# Side-chain substitutions in a nanobody against an acyl-CoA thioesterase

The target was an acyl-CoA thioesterase from Eubacteriales, or possibly one domain of it. The site was a patch of helices and loops where hydrophobic side chains lay beside lysines and glutamates.

Target sequence: MLFETKIKVRYQETDQMGIAHHSVYPIWYEEARTNFIKFCLNISYSEIEKIGILFPLSKLNCKYIKPALYEDILTIHTFLKNISPVKLEFEYKIYKNNELINTGYTEHPFVNKDFKLINLKKQNLELYNIINSAYKN

Starting nanobody: EVQLQASGGGLVQAGGSLRLSCAASRSLRSFFSVGWYRQAPGKQRELVASITGNVKTTYPDSVKGRFAISRDNAENTVYLQMNSLKPEDTAVYYCNTRTLTGEEFWGQGTQVTVSS

A model of the two together, with the target as the first chain:
Amino acid sequence: MLFETKIKVRYQETDQMGIAHHSVYPIWYEEARTNFIKFCLNISYSEIEKIGILFPLSKLNCKYIKPALYEDILTIHTFLKNISPVKLEFEYKIYKNNELINTGYTEHPFVNKDFKLINLKKQNLELYNIINSAYKN
Amino acid sequence: EVQLQASGGGLVQAGGSLRLSCAASRSLRSFFSVGWYRQAPGKQRELVASITGNVKTTYPDSVKGRFAISRDNAENTVYLQMNSLKPEDTAVYYCNTRTLTGEEFWGQGTQVTVSS
């Protein structure tokens, strides 16, 4: 399952050369991932947190192919790359005018509010099954 | 608070069709599950159709192949298309929404009566 998020590069996200800082891409991934969960699963991070589940970022890969410039309109394709009982993996592809400019990957273990690892399938079978259904579609 | 307005019930002959509508006062995207239940006199309320996590539709065997749930997010409306109706489908039909945290909201119900 794929979801598309559009962003516009803001002035404050760029350096003196008008190029987006490398550090803003994880923020764009987070927006795209949040949109994926909201619109593909009809749930929010706040709802997941209220049932005692967190999935913090444990691994980030970011590949910078071409620069993003102030006022560029970017399209972010977000993919659910994998789910297991213990973690969630996302993949991101960022395009400018149909040209690939960036790829990303994030890994998110499931943890409780004390940041101890949990098994999502045991903790909330319904949520696990819904995410797994979205992955297989 | 969430308000659900169910409509579209009525009297129909066996073999006929009806479409129920449930208008929500809030975006359908705010609910983990949306669906329809029914209750016949003297019986327990039972699931008729649901959409969960925007990816899974669920039907009991008694209606599978005859009923179809759908939603229109722009209209904030859930539909139940009921085909090949039988007298045993006679019941009050209720729309329902549920959040991931377990909070449920129910409509007032709409009567469906199927005559032979």
């Amino acid at each position: 399952m794929l979801f598309e998020t559009k962003i516009k590069v803001r002035y404050q996200e760029t350096d003196q050369m008008g190029i987006a800082h490398h550090s803003v891409y994880p923020i764009w991934y987070e927006e795209a991932r949040t949109n994926f969960i909201k619109f593909c699963l009809n749930i929010s991070y706040s709802e997941i947190e209220k049932i005692g589940i967190l999935f913090p970022l444990s691994k980030l890969n970011c590949k910078y192919i071409k620069p993003a410039l102030y006022e560029d309109i970017l399209t972010i394709h977000t993919f659910l790359k994998n789910i297991s009982p213990v973690k969630l993996e996302f993949e991101y592809k960022i395009y400018k005018n149909n040209e690939l400019i960036n790829t990303g990957y994030t890994e998110h273990p499931f943890v409780n509010k004390d940041f101890k690892l949990i098994n999502l399938k045991k903790q909330n079978l319904e949520l696990y099954n819904i995410i797994n259904s979205a992955y297989k579609n | 608070e969430v308000q659900l307005q169910a409509s579209g019930g009525g009297l129909v002959q066996a073999g006929g069709s009806l479409r129920l509508s449930c208008a929500a006062s809030r975006s359908l995207r705010s609910f983990f599950s949306v669906g329809w239940y029914r209750q016949a006199p003297g019986k327990q309320r039972e699931l008729v159709a649901s959409i969960t996590g925007n990816v899974k539709t669920t039907y009991p065997d008694s209606v599978k192949g005859r009923f179809a749930i759908s939603r229109d997010n722009a209209e904030n409306t859930v539909y139940l298309q009921m085909n090949s109706l039988k007298p045993e489908d006679t019941a009050v039909y209720y729309c329902n929404t549920r959040t991931l945290t377990g909070e449920e909201f129910w409509g007032q119900g709409t009567q469906v009566t199927v005559s032979s």

All structures and outcomes here are model predictions, untested by experiment. Numbering runs sequentially along each chain, not by an antibody scheme. Each candidate was compared with its parent sequence, the best design up to that point.

## R29K and L100F

Binder Arg29 in CDR1 lay against target Phe39 and hydrogen-bonded to its backbone, while Leu100 in CDR3 nestled among target Ile43, Glu47, Ile48 and Ile51. Think of R29K with L100F as a large downgrade to predicted binding. No reliable pose emerged, and the parent stayed. The ring may have fitted poorly, although losing arginine could also have mattered.

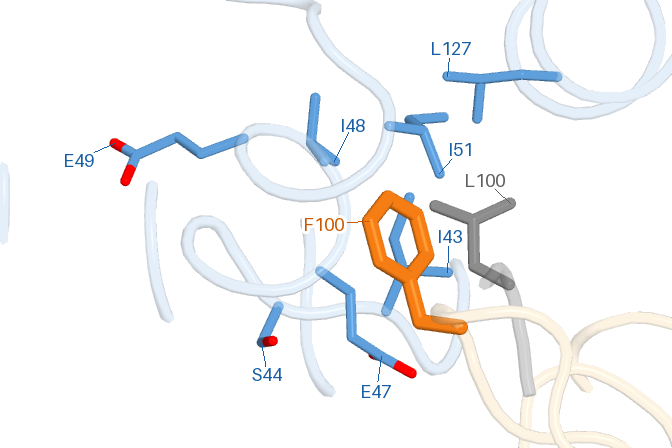
L100F overlaid on the parent's pose near target Ile43, Glu47, Ile48 and Ile51, with the old side chain gray, the new one orange and target residues blue. Throughout, dashed lines are the polar contacts of just the one model drawn; the description keeps to bonds found in a majority of the models.

## R29L, F32Y and V55I

Besides Arg29, this candidate changed binder Phe32 in CDR1, which touched target Ile43, Glu126 and Ile130, and Val55 in CDR2, which touched target Met1 and Ala134. The substitutions greatly destabilized the modelled complex and were dropped. The binder's placement became uncertain. Leucine cannot make arginine's side-chain hydrogen bond, and tyrosine's hydroxyl may have been awkward to bury.

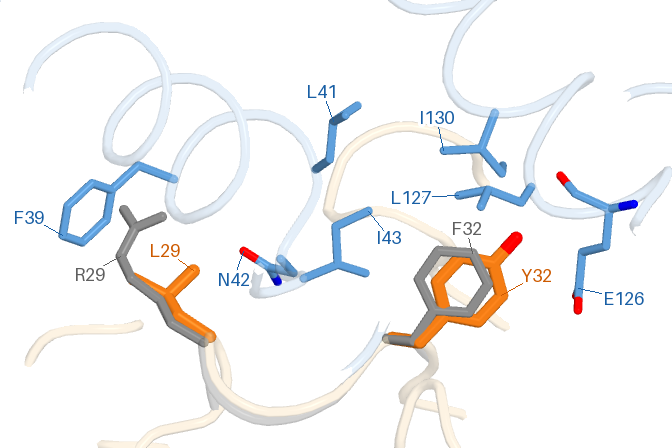
F32Y and R29L overlaid on the parent's pose near target Phe39, Ile43 and Ile130.

## R98F and L100A

In CDR3, binder Arg98 formed a salt bridge with target Glu126, and Leu100 covered the target's isoleucine cluster. With R98F and L100A, the binder was expected to bind far less tightly, so the parent remained. No dependable contacts could be read, but removing both a charge pair and hydrophobic bulk was a plausible cause.

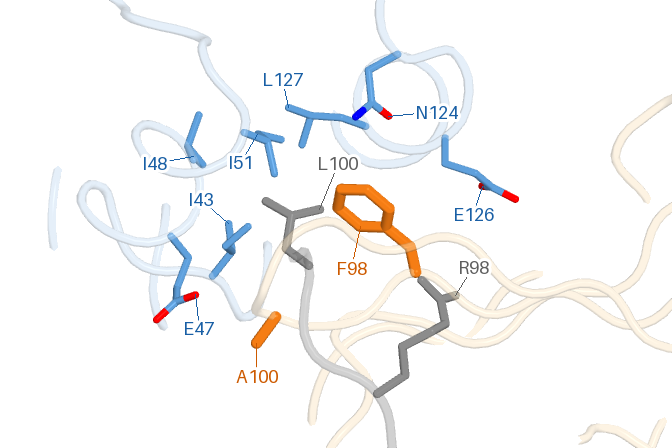
L100A and R98F near target Ile43, Ile48, Ile51 and Glu126.

## F32Y, G53E and R98T

Binder Gly53 in CDR2 grazed target Cys40, Leu41 and Ile130, while Phe32 supplied packing and Arg98 its salt bridge. These substitutions produced much weaker predicted binding and were discarded. The model could not settle on a pose. Glutamate may have crowded glycine's space, and threonine could not replace arginine's charge.

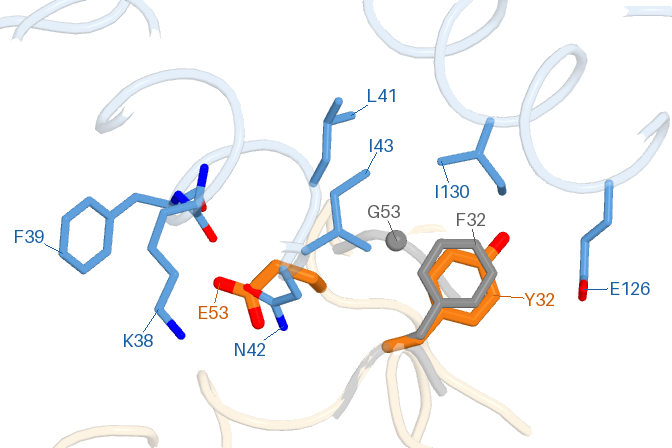
F32Y and G53E overlaid on the parent's pose near target Leu41, Ile43 and Ile130.

## K56L, L100K and T101M

Binder Lys56 in CDR2 rested on target Ile130. Next to binder Leu100, Thr101 touched target Lys50 and Ile51. This set amounted to a major downgrade in modelled binding and was not kept. The pose was unreliable, perhaps because Lys100 brought a charge to the target's isoleucines.

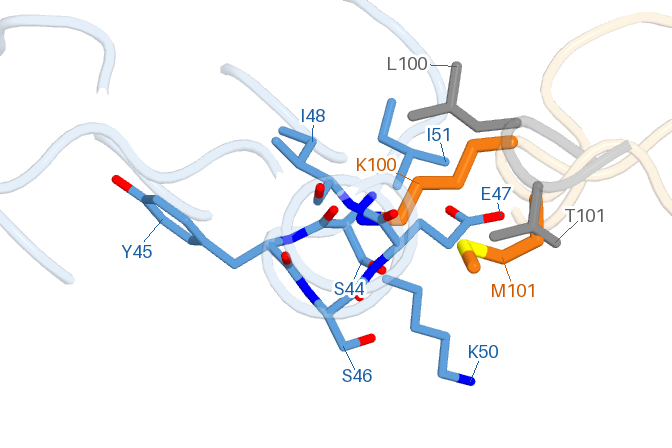
L100K and T101M overlaid on the parent's pose near target Glu47, Lys50 and Ile51.

## F31H and N54T

Binder Phe31 in CDR1 brushed target Asn42, and Asn54 in CDR2 hydrogen-bonded to the backbone of target Phe39. The predicted outcome was a far less stable complex, leaving the parent in place. No clear binding mode remained. Threonine, shorter and branched, may have been unable to reach that backbone.

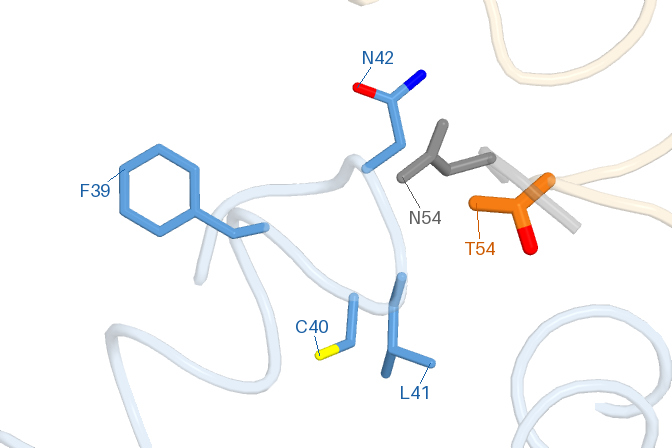
N54T near target Phe39, Cys40, Leu41 and Asn42.

## R29H and G102K

Binder Arg29 engaged target Phe39, whereas Gly102 in CDR3 had no lasting contact. With R29H and G102K, the binder was expected to bind far more tightly, and this became the parent sequence.

His29 preserved the interactions with target Phe39 and added a hydrogen bond to target Asn42. Lys102 formed a salt bridge with target Glu126. Histidine offers both a flat packing face and polar nitrogens, and lysine complements an acid, so either substitution could have driven the gain.

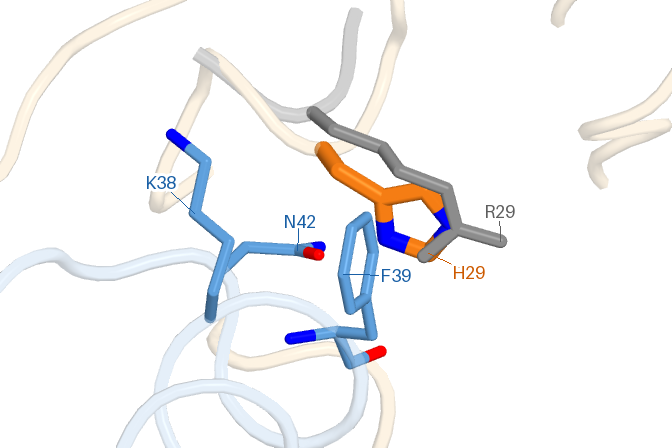
R29H near target Lys38, Phe39 and Asn42.

## H29S and E104Q

Binder His29 linked target Phe39 and Asn42, while Glu104 in CDR3 made no consistent contact. H29S with E104Q produced weaker computed binding and was set aside. Ser29 still touched Phe39 but lost the hydrogen bonds, probably for lack of reach. Gln104 stayed uninvolved, and binder Thr101 lost contact with target Glu47.

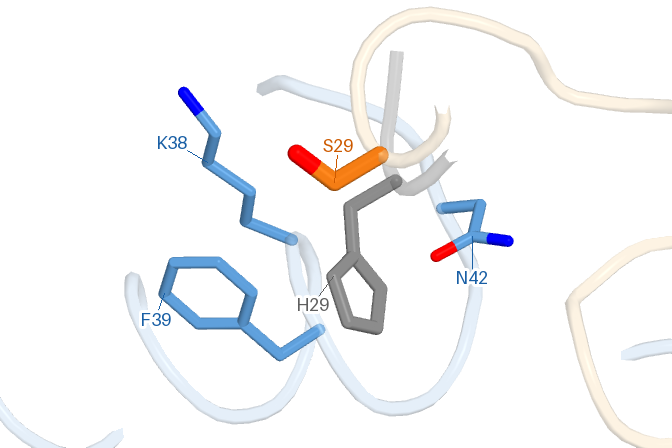
H29S near target Lys38, Phe39 and Asn42.

## N54Y and T99S

Binder Asn54 bonded to the target backbone, and Thr99 in CDR3 skimmed target Glu47. Think of this pair as a steep downgrade to predicted binding. It gave no trustworthy pose and was dropped. As with N54T, losing asparagine's compact amide was a likely contributor.

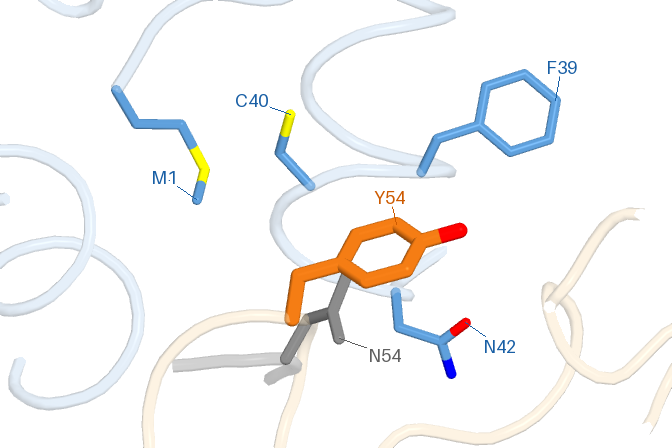
N54Y near target Met1, Phe39, Cys40 and Asn42.

## F32W and V55S

Binder Phe32 sat against target Ile43, Glu126 and Ile130, and Val55 now met target Met1, Ile130, Ser133 and Ala134. The pair strongly destabilized the predicted complex, so the parent stayed. The interface was poorly defined. Tryptophan may have been too large, and serine too small and polar.

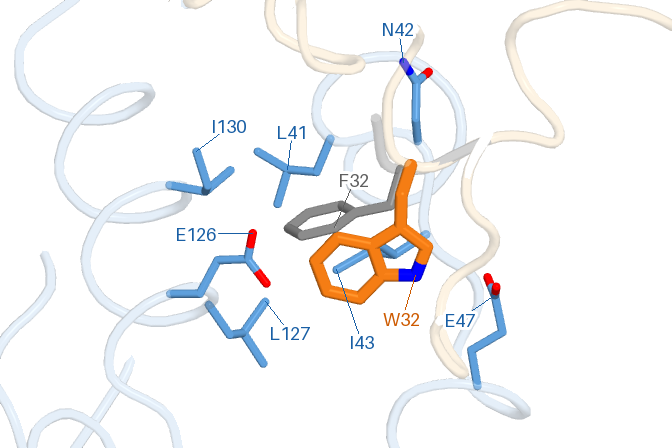
F32W overlaid on the parent's pose near target Ile43, Glu126 and Ile130.

## F32L and T52V

Binder Phe32 and CDR2's Thr52 both leaned on target Ile130. With F32L and T52V, binding was expected to be much weaker, and neither was kept.

Both new residues retained their partners. Binder His29 even gained contact with target Lys38, and Phe31 a backbone hydrogen bond to target Asn42. However, binder Val55, Lys56 and Leu100 lost packing with target Met1, Ile130 and Ile43, respectively. That suggested a shifted fit, although the contacts did not clearly explain so large a loss.

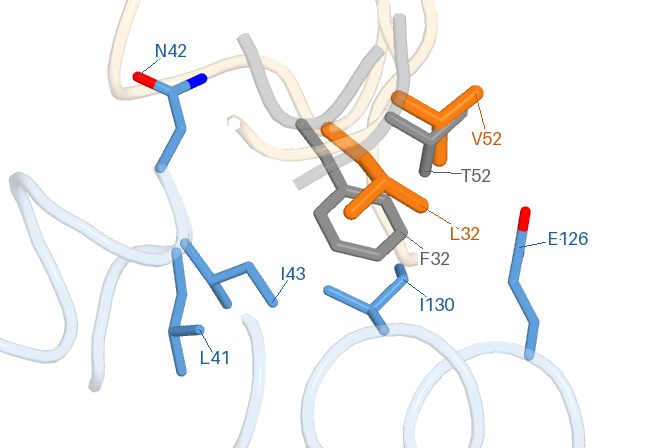
F32L and T52V near target Ile43, Glu126 and Ile130.

## K56R and L100I

Binder Lys56 touched target Ile130, and Leu100 supplemented its packing with a backbone hydrogen bond to target Glu47. These substitutions produced weaker modelled binding and were rejected. Arg56 kept its contact. Ile100 reached target Leu127 but lost target Ile48 and the hydrogen bond, and binder Thr101 came off Glu47. Branching nearer the backbone may have reseated the loop.

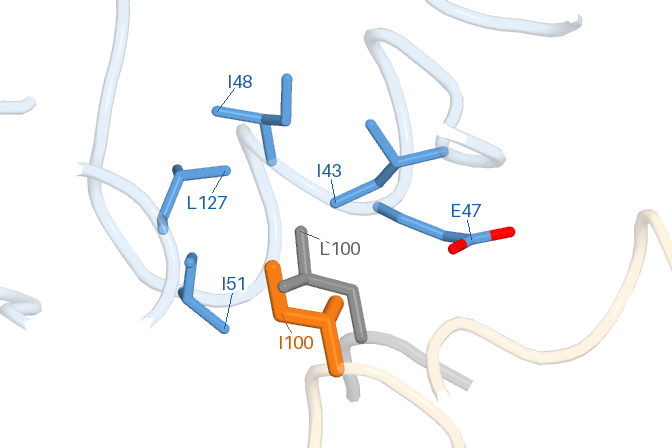
L100I near target Ile43, Glu47, Ile48, Ile51 and Leu127.

## F32V, G53F and T101L

Binder Phe32 lay against target Ile43 and Ile130, Gly53 lightly met target Cys40 through Asn42, and Thr101 touched target Glu47 and Lys50. The set was a large downgrade in predicted binding, and the parent held. The binder could not be placed reliably. Shrinking position 32 or crowding position 53 could have been responsible.

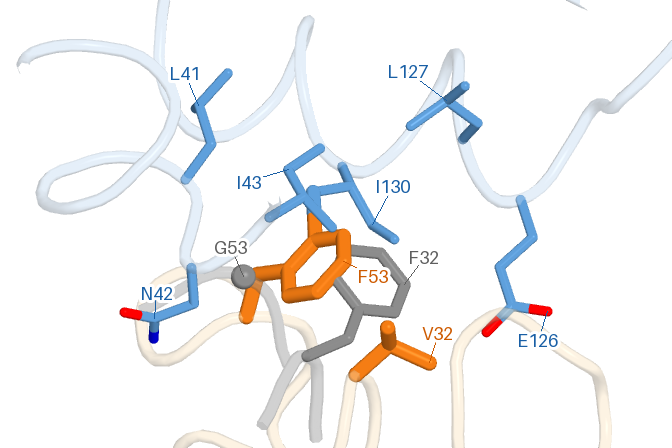
G53F and F32V near target Leu41, Asn42, Ile43 and Ile130.

## S30D and V55I

Binder Ser30 in CDR1 only grazed target Lys38, while Val55 lay against target Met1, Ile130, Ser133 and Ala134. The pair stabilized the modelled complex and entered the parent sequence.

Asp30 formed a salt bridge with Lys38. Ile55 touched Met1 and Ala134, and binder Lys56 lost its packing on Ile130. The charge pair seemed the likelier benefit, though it was not tested alone. Isoleucine was evidently acceptable here, despite the earlier result alongside R29L and F32Y.

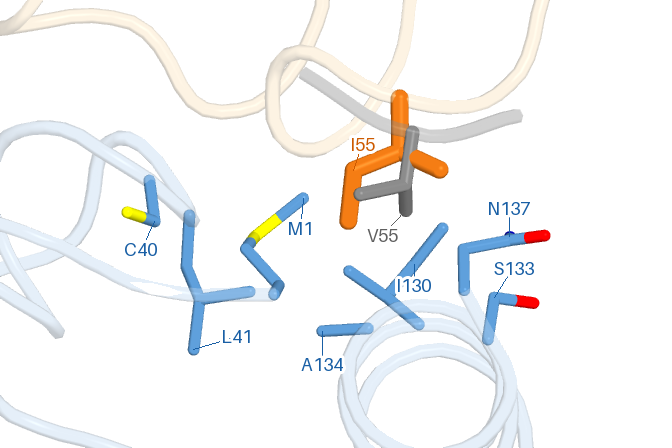
V55I near target Met1, Ile130, Ser133 and Ala134.

## F31Y, F32G and K56L

Binder Phe31 and Lys56 made glancing contact with target Asn42 and Ile130, respectively, while Phe32 remained packed against the target. These substitutions produced far weaker predicted binding and were discarded. No credible pose remained, possibly because glycine removed the ring and loosened CDR1.

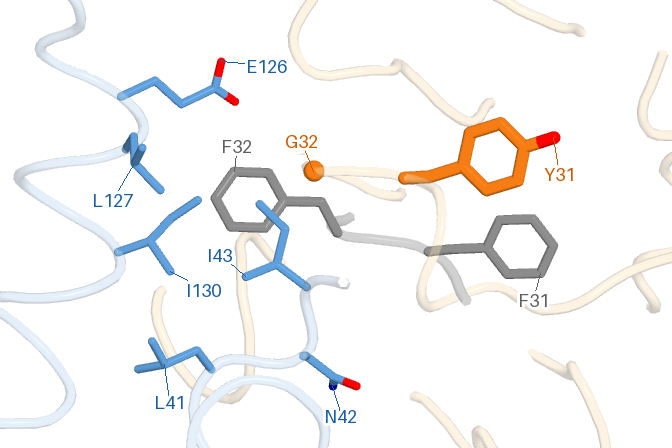
F32G and F31Y near target Asn42, Ile43, Glu126 and Ile130.

## S33V, K56E and T101L

Binder Ser33 in CDR1 had no stable contact, Lys56 hardly reached target Ile130, and Thr101 met target Glu47 and Lys50. With these substitutions, the binder was expected to bind more tightly, and all were carried forward.

Val33 brushed target Glu126, and Leu101 kept threonine's partners. Glu56 lay against target Ile130 and Ser133, hydrogen-bonding to the latter. Binder Gly53 and Asn54 also gained hydrogen bonds to target Asn42, and Asn54 paired its backbone with that of target Cys40. CDR2 may have seated better, but no single substitution could be credited.

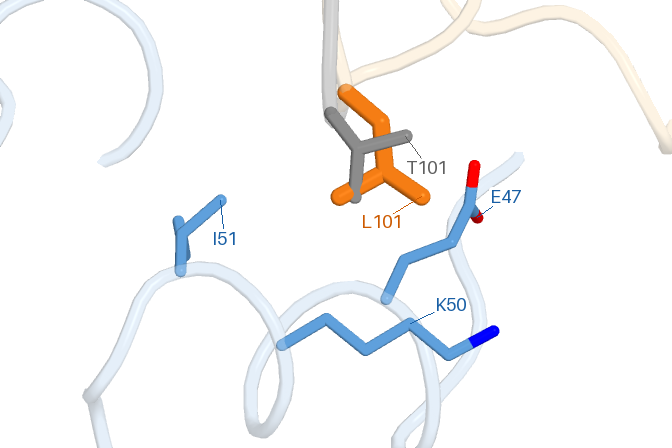
T101L near target Glu47, Lys50 and Ile51.

## I55Y and T99N

Binder Ile55 now contacted target Met1, Ile130, Ser133 and Ala134, while Thr99 skirted target Glu47. Think of this candidate as a major downgrade to computed binding. Its pose was uncertain, and it was dropped. Tyrosine may have outgrown a space suited to valine or isoleucine.

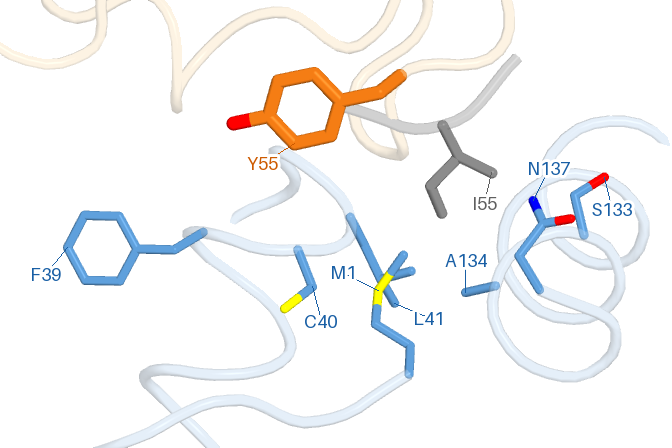
I55Y near target Met1, Ser133, Ala134 and Asn137.

## V33K and I55S

Binder Val33 lightly touched target Glu126, and Ile55 covered the patch around target Ala134. The predicted outcome was a greatly destabilized complex, so the parent stayed. No dependable interface emerged. As with V55S, serine probably sacrificed hydrophobic packing, although Lys33 may also have interfered.

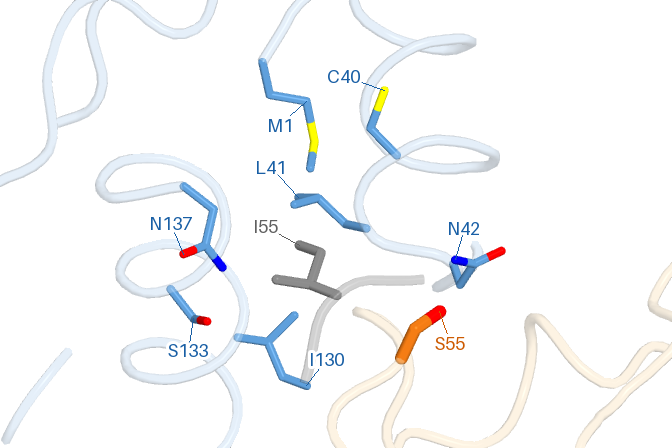
I55S near target Met1, Ile130, Ser133 and Asn137.

## The best design and what the predictions favored

The best design carried R29H, S30D, S33V, V55I, K56E, T101L and G102K. Its interface was confidently modelled, and its predicted binding was far better than the starting nanobody's.

Final sequence: EVQLQASGGGLVQAGGSLRLSCAASRSLHDFFVVGWYRQAPGKQRELVASITGNIETTYPDSVKGRFAISRDNAENTVYLQMNSLKPEDTAVYYCNTRTLLKEEFWGQGTQVTVSS

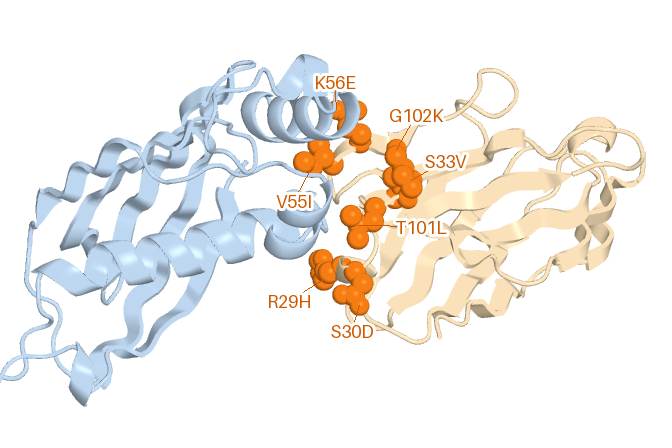
The final complex, with the target pale blue, the binder pale orange and side chains that differ from the start as orange spheres.

The predictions favored closely fitted hydrophobic side chains: binder Phe32 against target Ile43 and Ile130, Leu100 among target Ile43, Ile48 and Ile51, and isoleucine or valine at binder position 55 beside target Met1 and Ala134.

Around these, they favored matched polar groups. Binder His29, Asn54 and the Gly53 backbone hydrogen-bonded along the target stretch from Lys38 to Asn42, and binder Glu56 bonded to target Ser133. Binder Asp30 paired with target Lys38, and binder Arg98 and Lys102 with target Glu126.

They disfavored every candidate that replaced binder Phe32, Gly53, Asn54, Arg98 or Leu100, or put serine or tyrosine at position 55. Those substitutions always came with others, so they are best read as risks to avoid rather than individually established causes.